The site on this NAD(P)H-dependent oxidoreductase poses a problem of mixed chemistry. Hydrophobic side chains from strand, helix and loop lie among acidic residues, polar side chains and exposed backbone, so a binder has to cover the nonpolar surface while accommodating the polar groups around it. The binder here is a nanobody (VHH) of 112 residues.

Target sequence: MEEPSSEYLIVSGSLRSNSRSRAMAQFLTDCYRSQGIAAQMIDLRSLPLPFCDGEAAYDHESVIAVSKTISSARVVIIATPIYNFDASAALKNLIELTGESWEDKIVGFLCAAGGSASYMSVMSFANSLMLDFRCLIIPRMVYATNEDFSDGQLSSSEVRQRVRALALASTRIRNS

Starting nanobody sequence: EVQLVESGGGLVQAGGSLRLSCVASGITFNMFAMAWYRQPPGNERDWVATIFGSVPLYADSVKGRFTVSRDNAKNTLYLQMNSLEPEDTATYYCWDDNLFIWGQGTLVTVSS

The predicted pose of the binder on its target:
């Protein structure tokens, strides 16, 4: 059976049941839908992956399926909580498992943190994607803090506008 | 407009079986990534099972007892629940990762 593919992929890197970064991903899905785009999702909370061991883990069916999904996408938007001035451990594990599937991807970021002190904290993660896989990073990273959410949803009009701008930019940026 | 509608819940004795269905309606449906969650009374929704492409994944608490599957011709996701226990009592929800939407839920009650 030929699996469907989507040009646009959203990766939700939070394992929490109540996640601000997942709320940002939900809003981004709405933004894509308003542009006629049905983006595909990888939600790491509901898609357990083995820890990368450098050998047998690569053969796990979930890793193979996720690798194909990433490889098929042109654009990957990563929604992550900020832990210790970086992306989540679950996202790092995903990259290690799926490696070469990230080659030449156009990558954007939705970041949720407790406060403003960790602004730009995903730049090390973005740098690794650029150096290892030649990813093009969309220069419209969206950073939200606790004050930007209400009732578990992204409520700040300014942050919502930045998410819309990221979605639009992702449709216009091309490799080559 | 796309909607997910769950059915098949009900009252069953411990050790029994139920099959839940989740039907997608409204448009041509891509069922690449869908999941079942459950919300026990007074608790948060917990992940139960996912089908990602052709790969099923299960929470440890249901492995070996529950089977997730889908029928793309009928736009339907299934959850076959065997060897039910009272702790499986919950409202069961269908979730579609591509559409980022929930169904309305179907109540399963397992009596001892």
């Amino acid at each position: 059976m030929e699996e469907p593919s989507s040009e646009y992929l959203i990766v939700s890197g939070s394992l929490r049941s109540n996640s601000r970064s997942r709320a940002m991903a939900q809003f981004l899905t709405d933004c894509y839908r308003s542009q006629g785009i049905a983006a595909q999702m990888i939600d790491l909370r509901s898609l357990p992956l083995p820890f990368c061991d450098g050998e047998a883990a690569y053969d796990h069916e979930s890793v193979i399926a996720v690798s194909k999904t990433i490889s098929s996408a042109r654009v990957v938007i990563i929604a992550t909580p900020i832990y210790n001035f970086d992306a989540s451990a679950a996202l790092k594990n995903l990259i290690e498992l799926t490696g070469e599937s990230w080659e030449d991807k156009i990558v954007g970021f939705l970041c949720a943190a407790g406060g403003s002190a960790s602004y730009m904290s995903v730049m090390s993660f973005a740098n690794s994607l650029m150096l290892d896989f030649r990813c093009l990073i969309i220069p419209r990273m969206v950073y939200a803090t606790n004050e930007d959410f209400s009732d578990g949803q992204l409520s700040s009009s300014e942050v919502r506008q930045r998410v819309r701008a990221l979605a639009l930019a992702s449709t216009r940026i091309r490799n080559s | 407009e796309v909607q997910l509608v769950e059915s098949g819940g009900g009252l069953v004795q411990a050790g029994g079986s139920l099959r839940l269905s989740c039907v997608a309606s409204g448009i041509t449906f891509n069922m690449f990534a869908m999941a079942w969650y459950r919300q026990p009374p007074g608790n948060e929704r917990d992940w139960v099972a996912t089908i990602f492409g052709s790969v099923p994944l299960y929470a440890d608490s249901v492995k070996g007892r529950f089977t997730v599957s889908r029928d793309n011709a009928k736009n339907t996701l299934y959850l076959q629940m065997n060897s039910l226990e009272p702790e499986d009592t919950a409202t069961y929800y269908c979730w579609d990762d591509n559409l980022f939407i929930w169904g309305q839920g179907t109540l399963v009650t397992v009596s001892s």

Residues are numbered sequentially along each chain, not by an antibody scheme. All structures and outcomes reflect a model's predictions, and none is a laboratory measurement.

In the starting complex, the nanobody's CDR1 lies against target E3, P4 and Q40. In CDR2, F52 rests on target I42, L47, A65, V66 and T69, while CDR3 covers target Q26, T29 and M41. Each mutant is built from and compared with the reference, the best design up to that point.

## Mutant 1: position 33

The substitution is A to Q at position 33, in CDR1, and predicted affinity increases. The alanine only grazes target M41. The glutamine reaches further, lying against target D43 and hydrogen bonding to its backbone and to target S46. Binder D97 also gains contact with D43 and a hydrogen bond to S46, and binder F32 meets target T69.

A neutral amide can both donate and accept hydrogen bonds, which probably suits this polar patch. Q33 is carried forward.

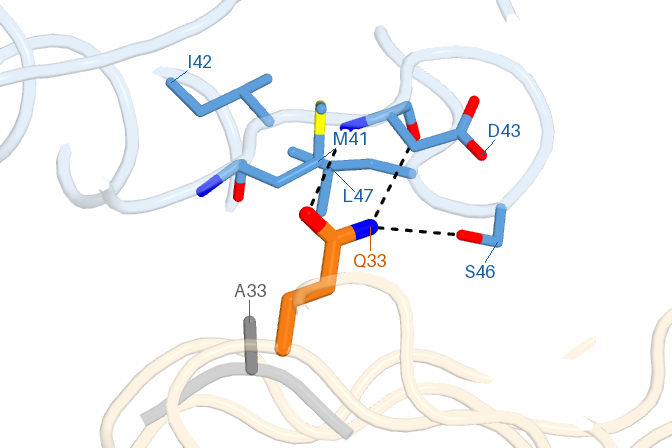
A to Q at position 33 near target M41, D43 and S46, with the old side chain in gray, the new one in orange and target residues in blue. Throughout, dashed lines are the polar contacts of just the one model drawn; a bond that most other predictions lack is treated as absent in the text.

## Mutant 2: position 57

With L to A at position 57, in CDR2, predicted binding is essentially unchanged. The leucine sits against target L47 and S62, whereas the alanine only brushes these residues and P48. Since most of the side chain can be removed without a clear cost, this packing appears to contribute little. The reference keeps L57.

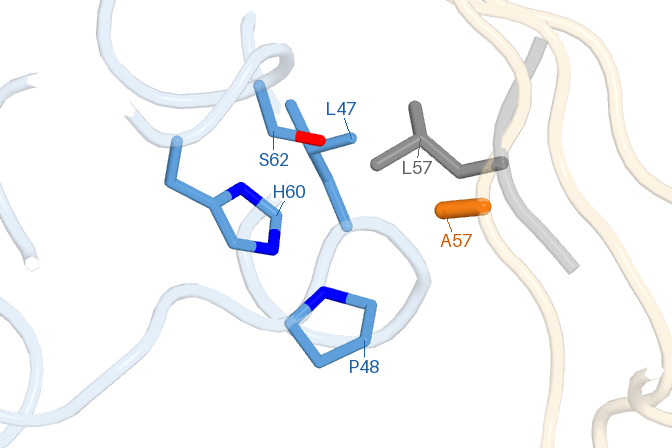
L to A at position 57, beside target L47, P48 and S62.

## Mutant 3: position 32

Changing F to E at position 32, in CDR1, is predicted to diminish binding. The phenylalanine contacts target E3, Q40 and T69, but the glutamate contacts only P4. Neighboring binder Q33 loses its hydrogen bonds to the target D43 backbone and S46 and bonds to Q40 instead. Other contacts shift too, including the loss of binder D97's packing against D43.

A carboxylate is probably a poor replacement for a nonpolar group so near the target's acidic N-terminus, and the disturbance at Q33 may add to the cost. F32 stays.

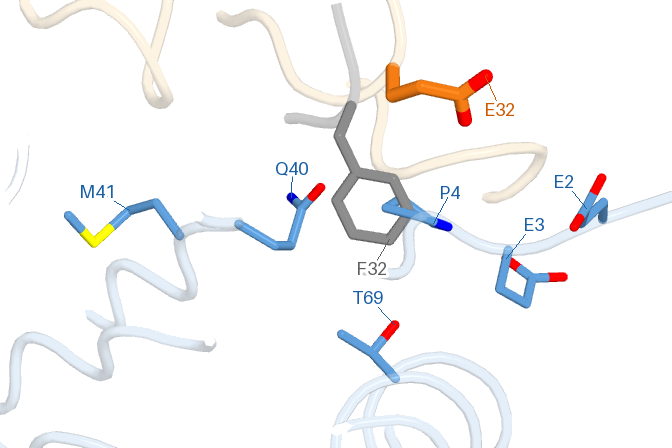
F to E at position 32, with target E3, P4, Q40 and T69.

## Mutant 4: positions 31, 50, 54 and 57

This mutant combines M to R at position 31 in CDR1 with T to G at position 50, S to L at position 54 and L to N at position 57 in CDR2. It is expected to be a much weaker binder, and the model cannot place it on the target with confidence.

In the reference, binder M31 and S54 have no consistent contact, and L57 lies against target L47 and S62. Binder T50 rests on target S46 and hydrogen bonds to its backbone. Glycine lacks the threonine hydroxyl, which is one plausible liability, but the effect cannot be assigned to any single substitution. None is retained.

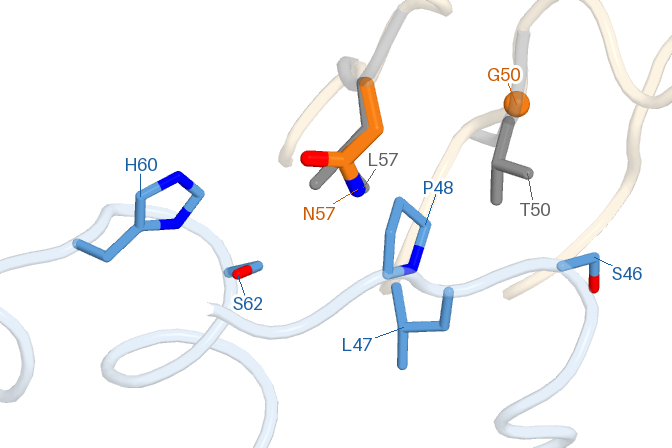
L to N at position 57 and T to G at position 50, with the mutant overlaid on the reference pose near target S46, L47, P48 and S62.

## Mutant 5: position 57

The substitution L to T at position 57 leaves predicted affinity about level. In place of the leucine's packing on target L47 and S62, the threonine makes only glancing contact with S46, L47, P48 and S62. Binder F32 also loses contact with target T69. Together with the alanine mutant, this suggests that position 57 tolerates small side chains, polar or not. The reference is unchanged.

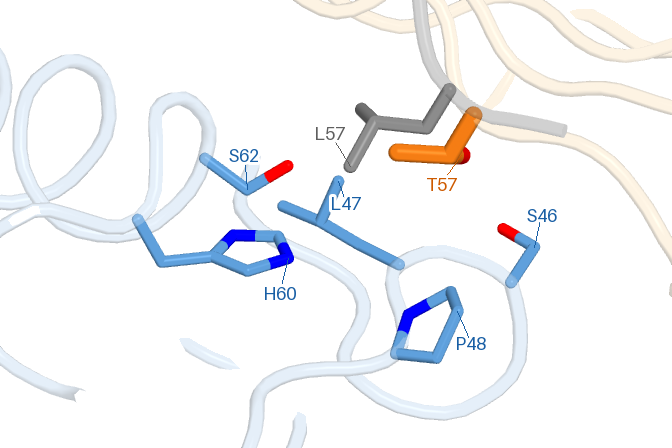
L to T at position 57, alongside target S46, L47, P48 and S62.

## Mutant 6: position 55

On changing V to R at position 55, in CDR2, the modelled interface deteriorates sharply. The valine packs against target E61, in a helix. Although an arginine could in principle pair with that glutamate, no reliable pose emerges. The long, charged side chain may not fit where the compact valine does, but there are no new contacts to confirm this. V55 is kept.

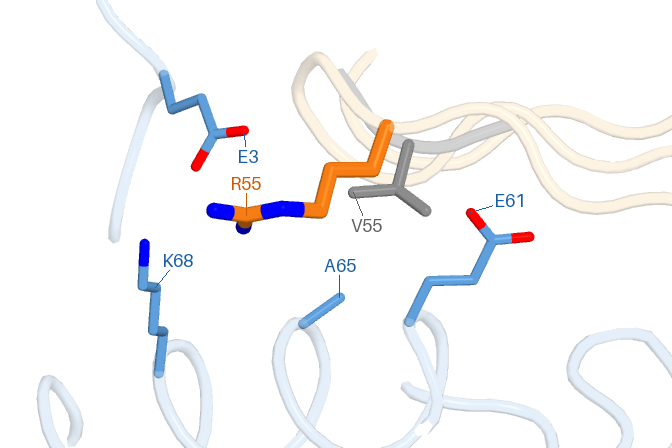
V to R at position 55, near target E61, A65 and K68.

## Mutant 7: position 98

Replacing N with D at position 98, in CDR3, is expected to hurt binding. The asparagine hydrogen bonds to the backbone of target A39 and M41. The aspartate keeps only the bond to M41, and a new contact between binder L57 and target E61 does not compensate.

The two side chains are similar in shape, but aspartate cannot donate a hydrogen bond and is costly to desolvate. Placing that charge against the target backbone is a likely cause of the decline. The reference retains N98.

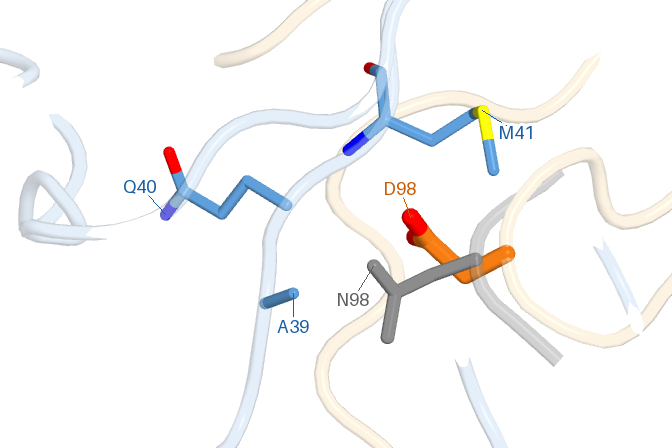
N to D at position 98, next to target A39, Q40 and M41.

## Mutant 8: position 33

With Q to K at position 33, predicted affinity decreases steeply. The glutamine's hydrogen bonds to the target D43 backbone and S46 have no identifiable replacement, because the model finds no dependable binding pose. Lysine might seem a natural partner for D43, but its charged amine can only donate hydrogen bonds and may not match the geometry that the amide satisfies. Q33 remains.

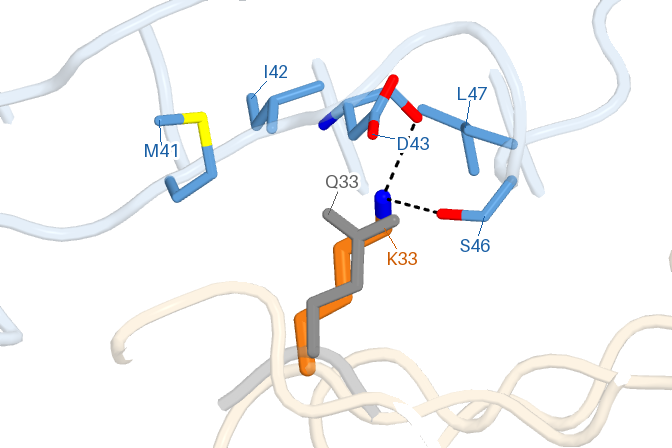
Q to K at position 33, with target M41, D43 and S46.

## Mutant 9: position 100

The substitution F to Y at position 100, in CDR3, is predicted to diminish binding greatly. The phenylalanine lies against target R22, A25, Q26 and M41. The tyrosine keeps all of these except A25 and adds hydrogen bonds to target R22 and D43.

These contacts do not explain so large a loss. The hydroxyl may crowd the site or shift the ring, and added hydrogen bonds evidently do not guarantee a better prediction. The tyrosine is not adopted.

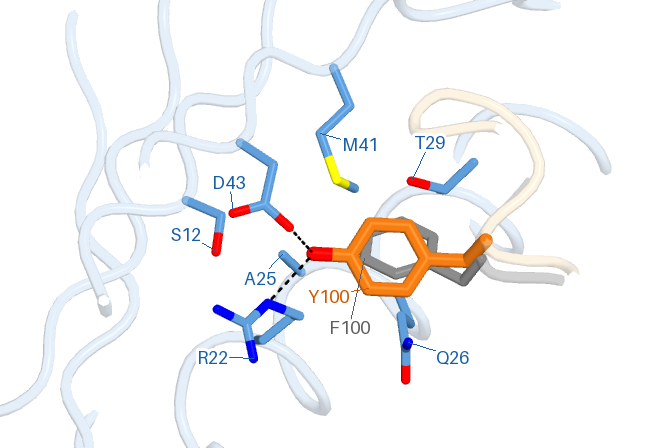
F to Y at position 100, among target R22, A25, Q26, M41 and D43.

## Mutant 10: position 33

Changing Q to L at position 33 gives a mutant that is expected to be a weaker binder. The leucine packs against target I42 but cannot reproduce the glutamine's hydrogen bonds. Binder Y37 now bonds to target S46 and binder D97 to the D43 backbone, while binder W47 loses contact with S46. Hydrophobic bulk thus seems an inadequate substitute for the amide, even when other residues take up its partners. The reference keeps Q33.

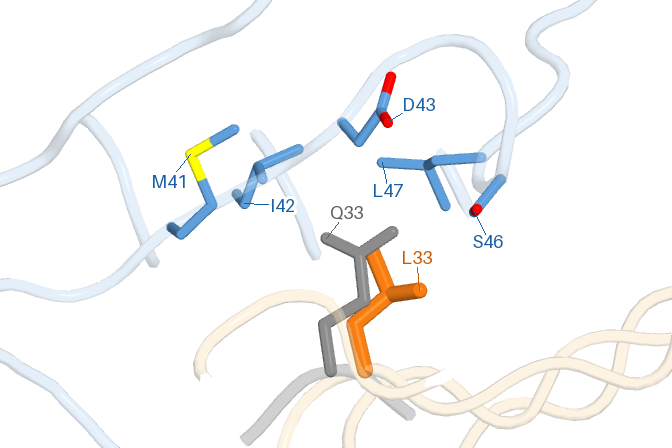
Q to L at position 33, near target I42, D43 and S46.

## Mutant 11: position 33

For Q to H at position 33, the modelled interface deteriorates. Histidine preserves the hydrogen bond to target S46 but loses the glutamine's packing and backbone bond at D43. The contacts of binder F32 with target T69 and of binder D97 with D43 also disappear. The rigid ring apparently cannot engage both D43 and S46 as the flexible amide does, and Q33 is again retained.

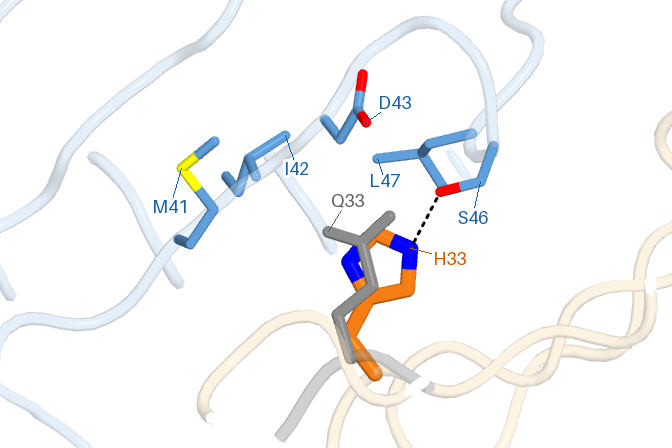
Q to H at position 33, beside target D43 and S46.

## Mutant 12: position 97

The substitution D to V at position 97, in CDR3, is predicted to boost binding substantially. The aspartate hydrogen bonds to target S46 but sits close to the like charge of target D43. The valine packs against both M41 and D43.

Relief of charge repulsion, together with nonpolar contact on the methionine, probably outweighs the lost hydrogen bond and the lost contact between binder F100 and target A25. V97 joins Q33 in the reference.

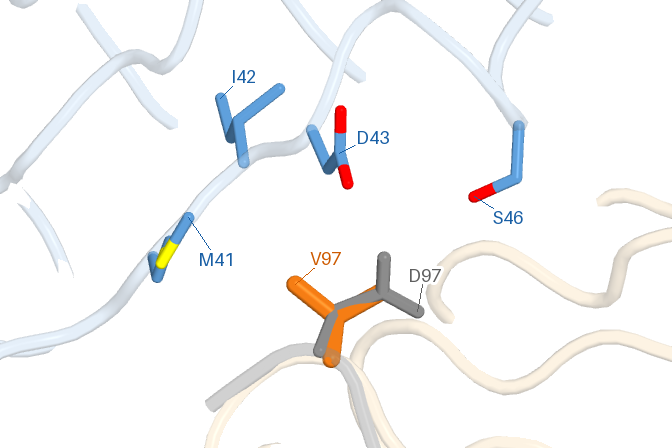
D to V at position 97, with target M41, D43 and S46.

## Mutant 13: positions 31, 32, 53 and 100

This mutant carries M to P at position 31 and F to L at position 32 in CDR1, G to L at position 53 in CDR2, and F to N at position 100 in CDR3. Predicted affinity increases.

Binder P31 skims target P4 where the methionine skimmed E3. L32 keeps the phenylalanine's contacts with target Q40 and T69 and adds P4. L53 reaches target P4 and A65, where the glycine had no steady contact. N100 gives up packing on target M41 but stays against Q26 and hydrogen bonds to it. Elsewhere, binder F52 gains contact with target T69 and binder W95 with D43.

Fuller nonpolar coverage of P4 is a plausible contributor, although no substitution is tested alone. All four are carried forward.

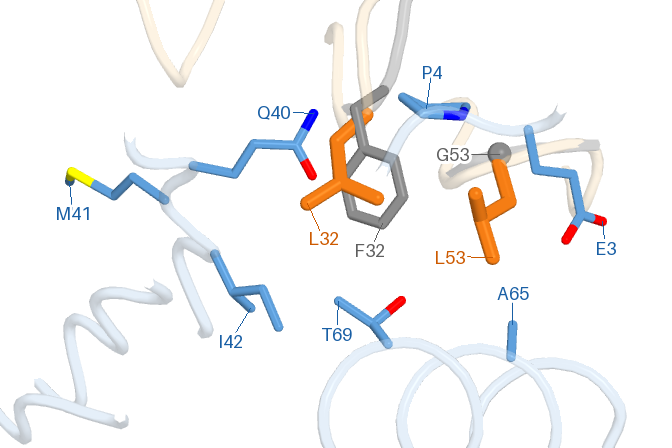
F to L at position 32 and G to L at position 53, near target P4, Q40, A65 and T69.

## Mutant 14: positions 30, 53, 97 and 98

The substitutions are N to G at position 30 in CDR1, L to D at position 53, V to P at position 97 and N to Q at position 98. Together they are expected to hurt binding.

Binder G30 loses the asparagine's hydrogen bond to the target E2 backbone and its packing on P4, and D53 loses the leucine's contacts with target P4 and A65. P97 stays against target D43 and gains a backbone hydrogen bond to Q26, but leaves M41. Q98 keeps the bond to the target A39 backbone, trades the M41 backbone bond for one to T29, and packs on T29, Q40 and M41.

Binder L32 also separates from P4, and binder N100 loses its hydrogen bond to Q26. Uncovering P4 may account for part of the decline, but the individual effects cannot be separated. The reference is unchanged.

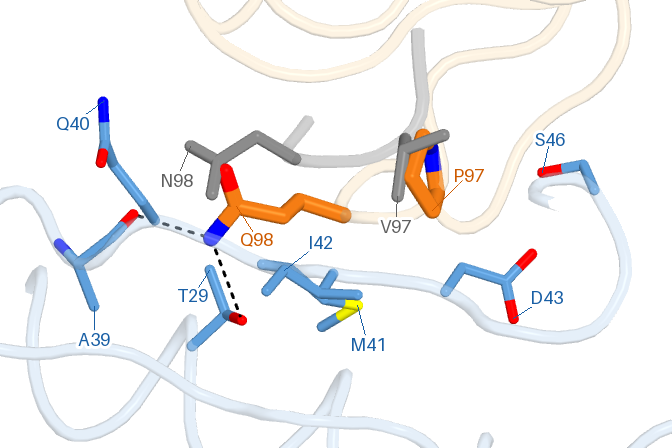
N to Q at position 98 and V to P at position 97, with target T29, A39, Q40, M41 and D43.

## Mutant 15: position 98

With N to S at position 98, the modelled interface improves. Like the asparagine, the serine lies against target Q40 and hydrogen bonds to the M41 backbone, though it does not bond to A39. Framework residue E44 of the binder gains a hydrogen bond to target S17.

The local contacts do not readily explain the gain. Because serine and aspartate both lose the A39 bond with opposite outcomes, that bond appears dispensable, and aspartate's charge is the more likely reason for its penalty. S98 is carried forward.

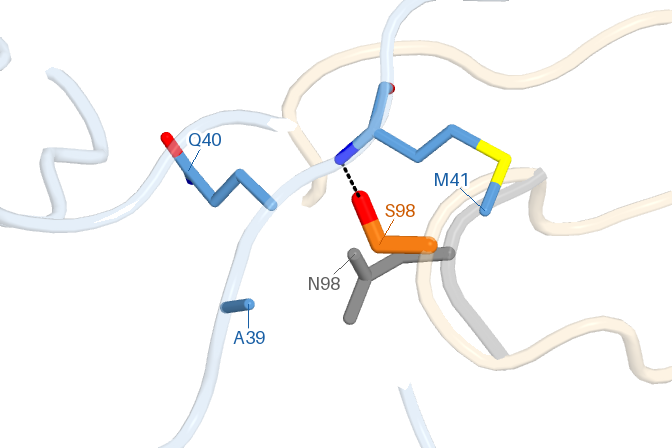
N to S at position 98, beside target A39, Q40 and M41.

## The resulting design

Mutant 15 is the best design overall. It has a confidently modelled interface and is expected to be a much stronger binder than the starting nanobody, from which it differs by P31, L32, Q33, L53, V97, S98 and N100.

Final nanobody sequence: EVQLVESGGGLVQAGGSLRLSCVASGITFNPLQMAWYRQPPGNERDWVATIFLSVPLYADSVKGRFTVSRDNAKNTLYLQMNSLEPEDTATYYCWDVSLNIWGQGTLVTVSS

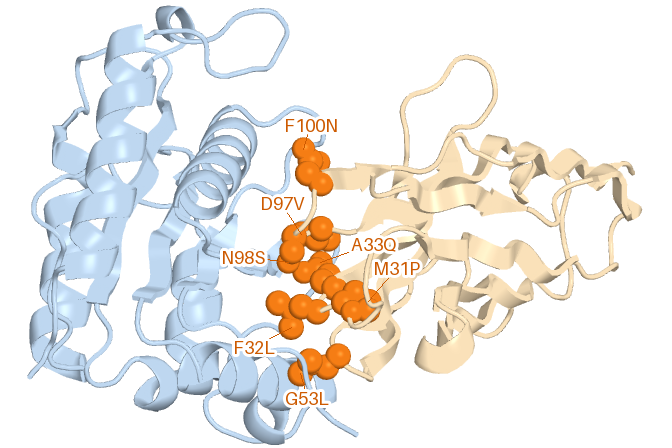
The whole final complex, with the target in pale blue, the binder in pale orange and side chains that differ from the start as orange spheres.

## What the predictions favor at this site

Along the target segment from Q40 to S46, the predictions favor neutral side chains. Binder position 33 does best with glutamine, which engages both the D43 backbone and S46, and worse with alanine, leucine, histidine or lysine. Position 97 favors a compact hydrophobic residue against M41 and D43, and position 98 a small, uncharged polar residue at the M41 backbone.

Around these positions, the favored design places leucines at binder positions 32 and 53 over target P4, and N100 against target Q26, although these are supported only as part of a group. Binder F52 covers the patch formed by target I42, L47, A65, V66 and T69, while N30 and T50 hydrogen bond to the target backbone. None of these three is varied alone. Compact V55 suits the helix at target E61 and S62, and position 57 accepts leucine, alanine or threonine about equally.

The predictions disfavor acidic residues at binder positions 32, 97 and 98, and tyrosine at position 100. They also disfavor lysine at 33 and arginine at 55, so an acidic neighbor on this target is not sufficient reason to add a positive charge.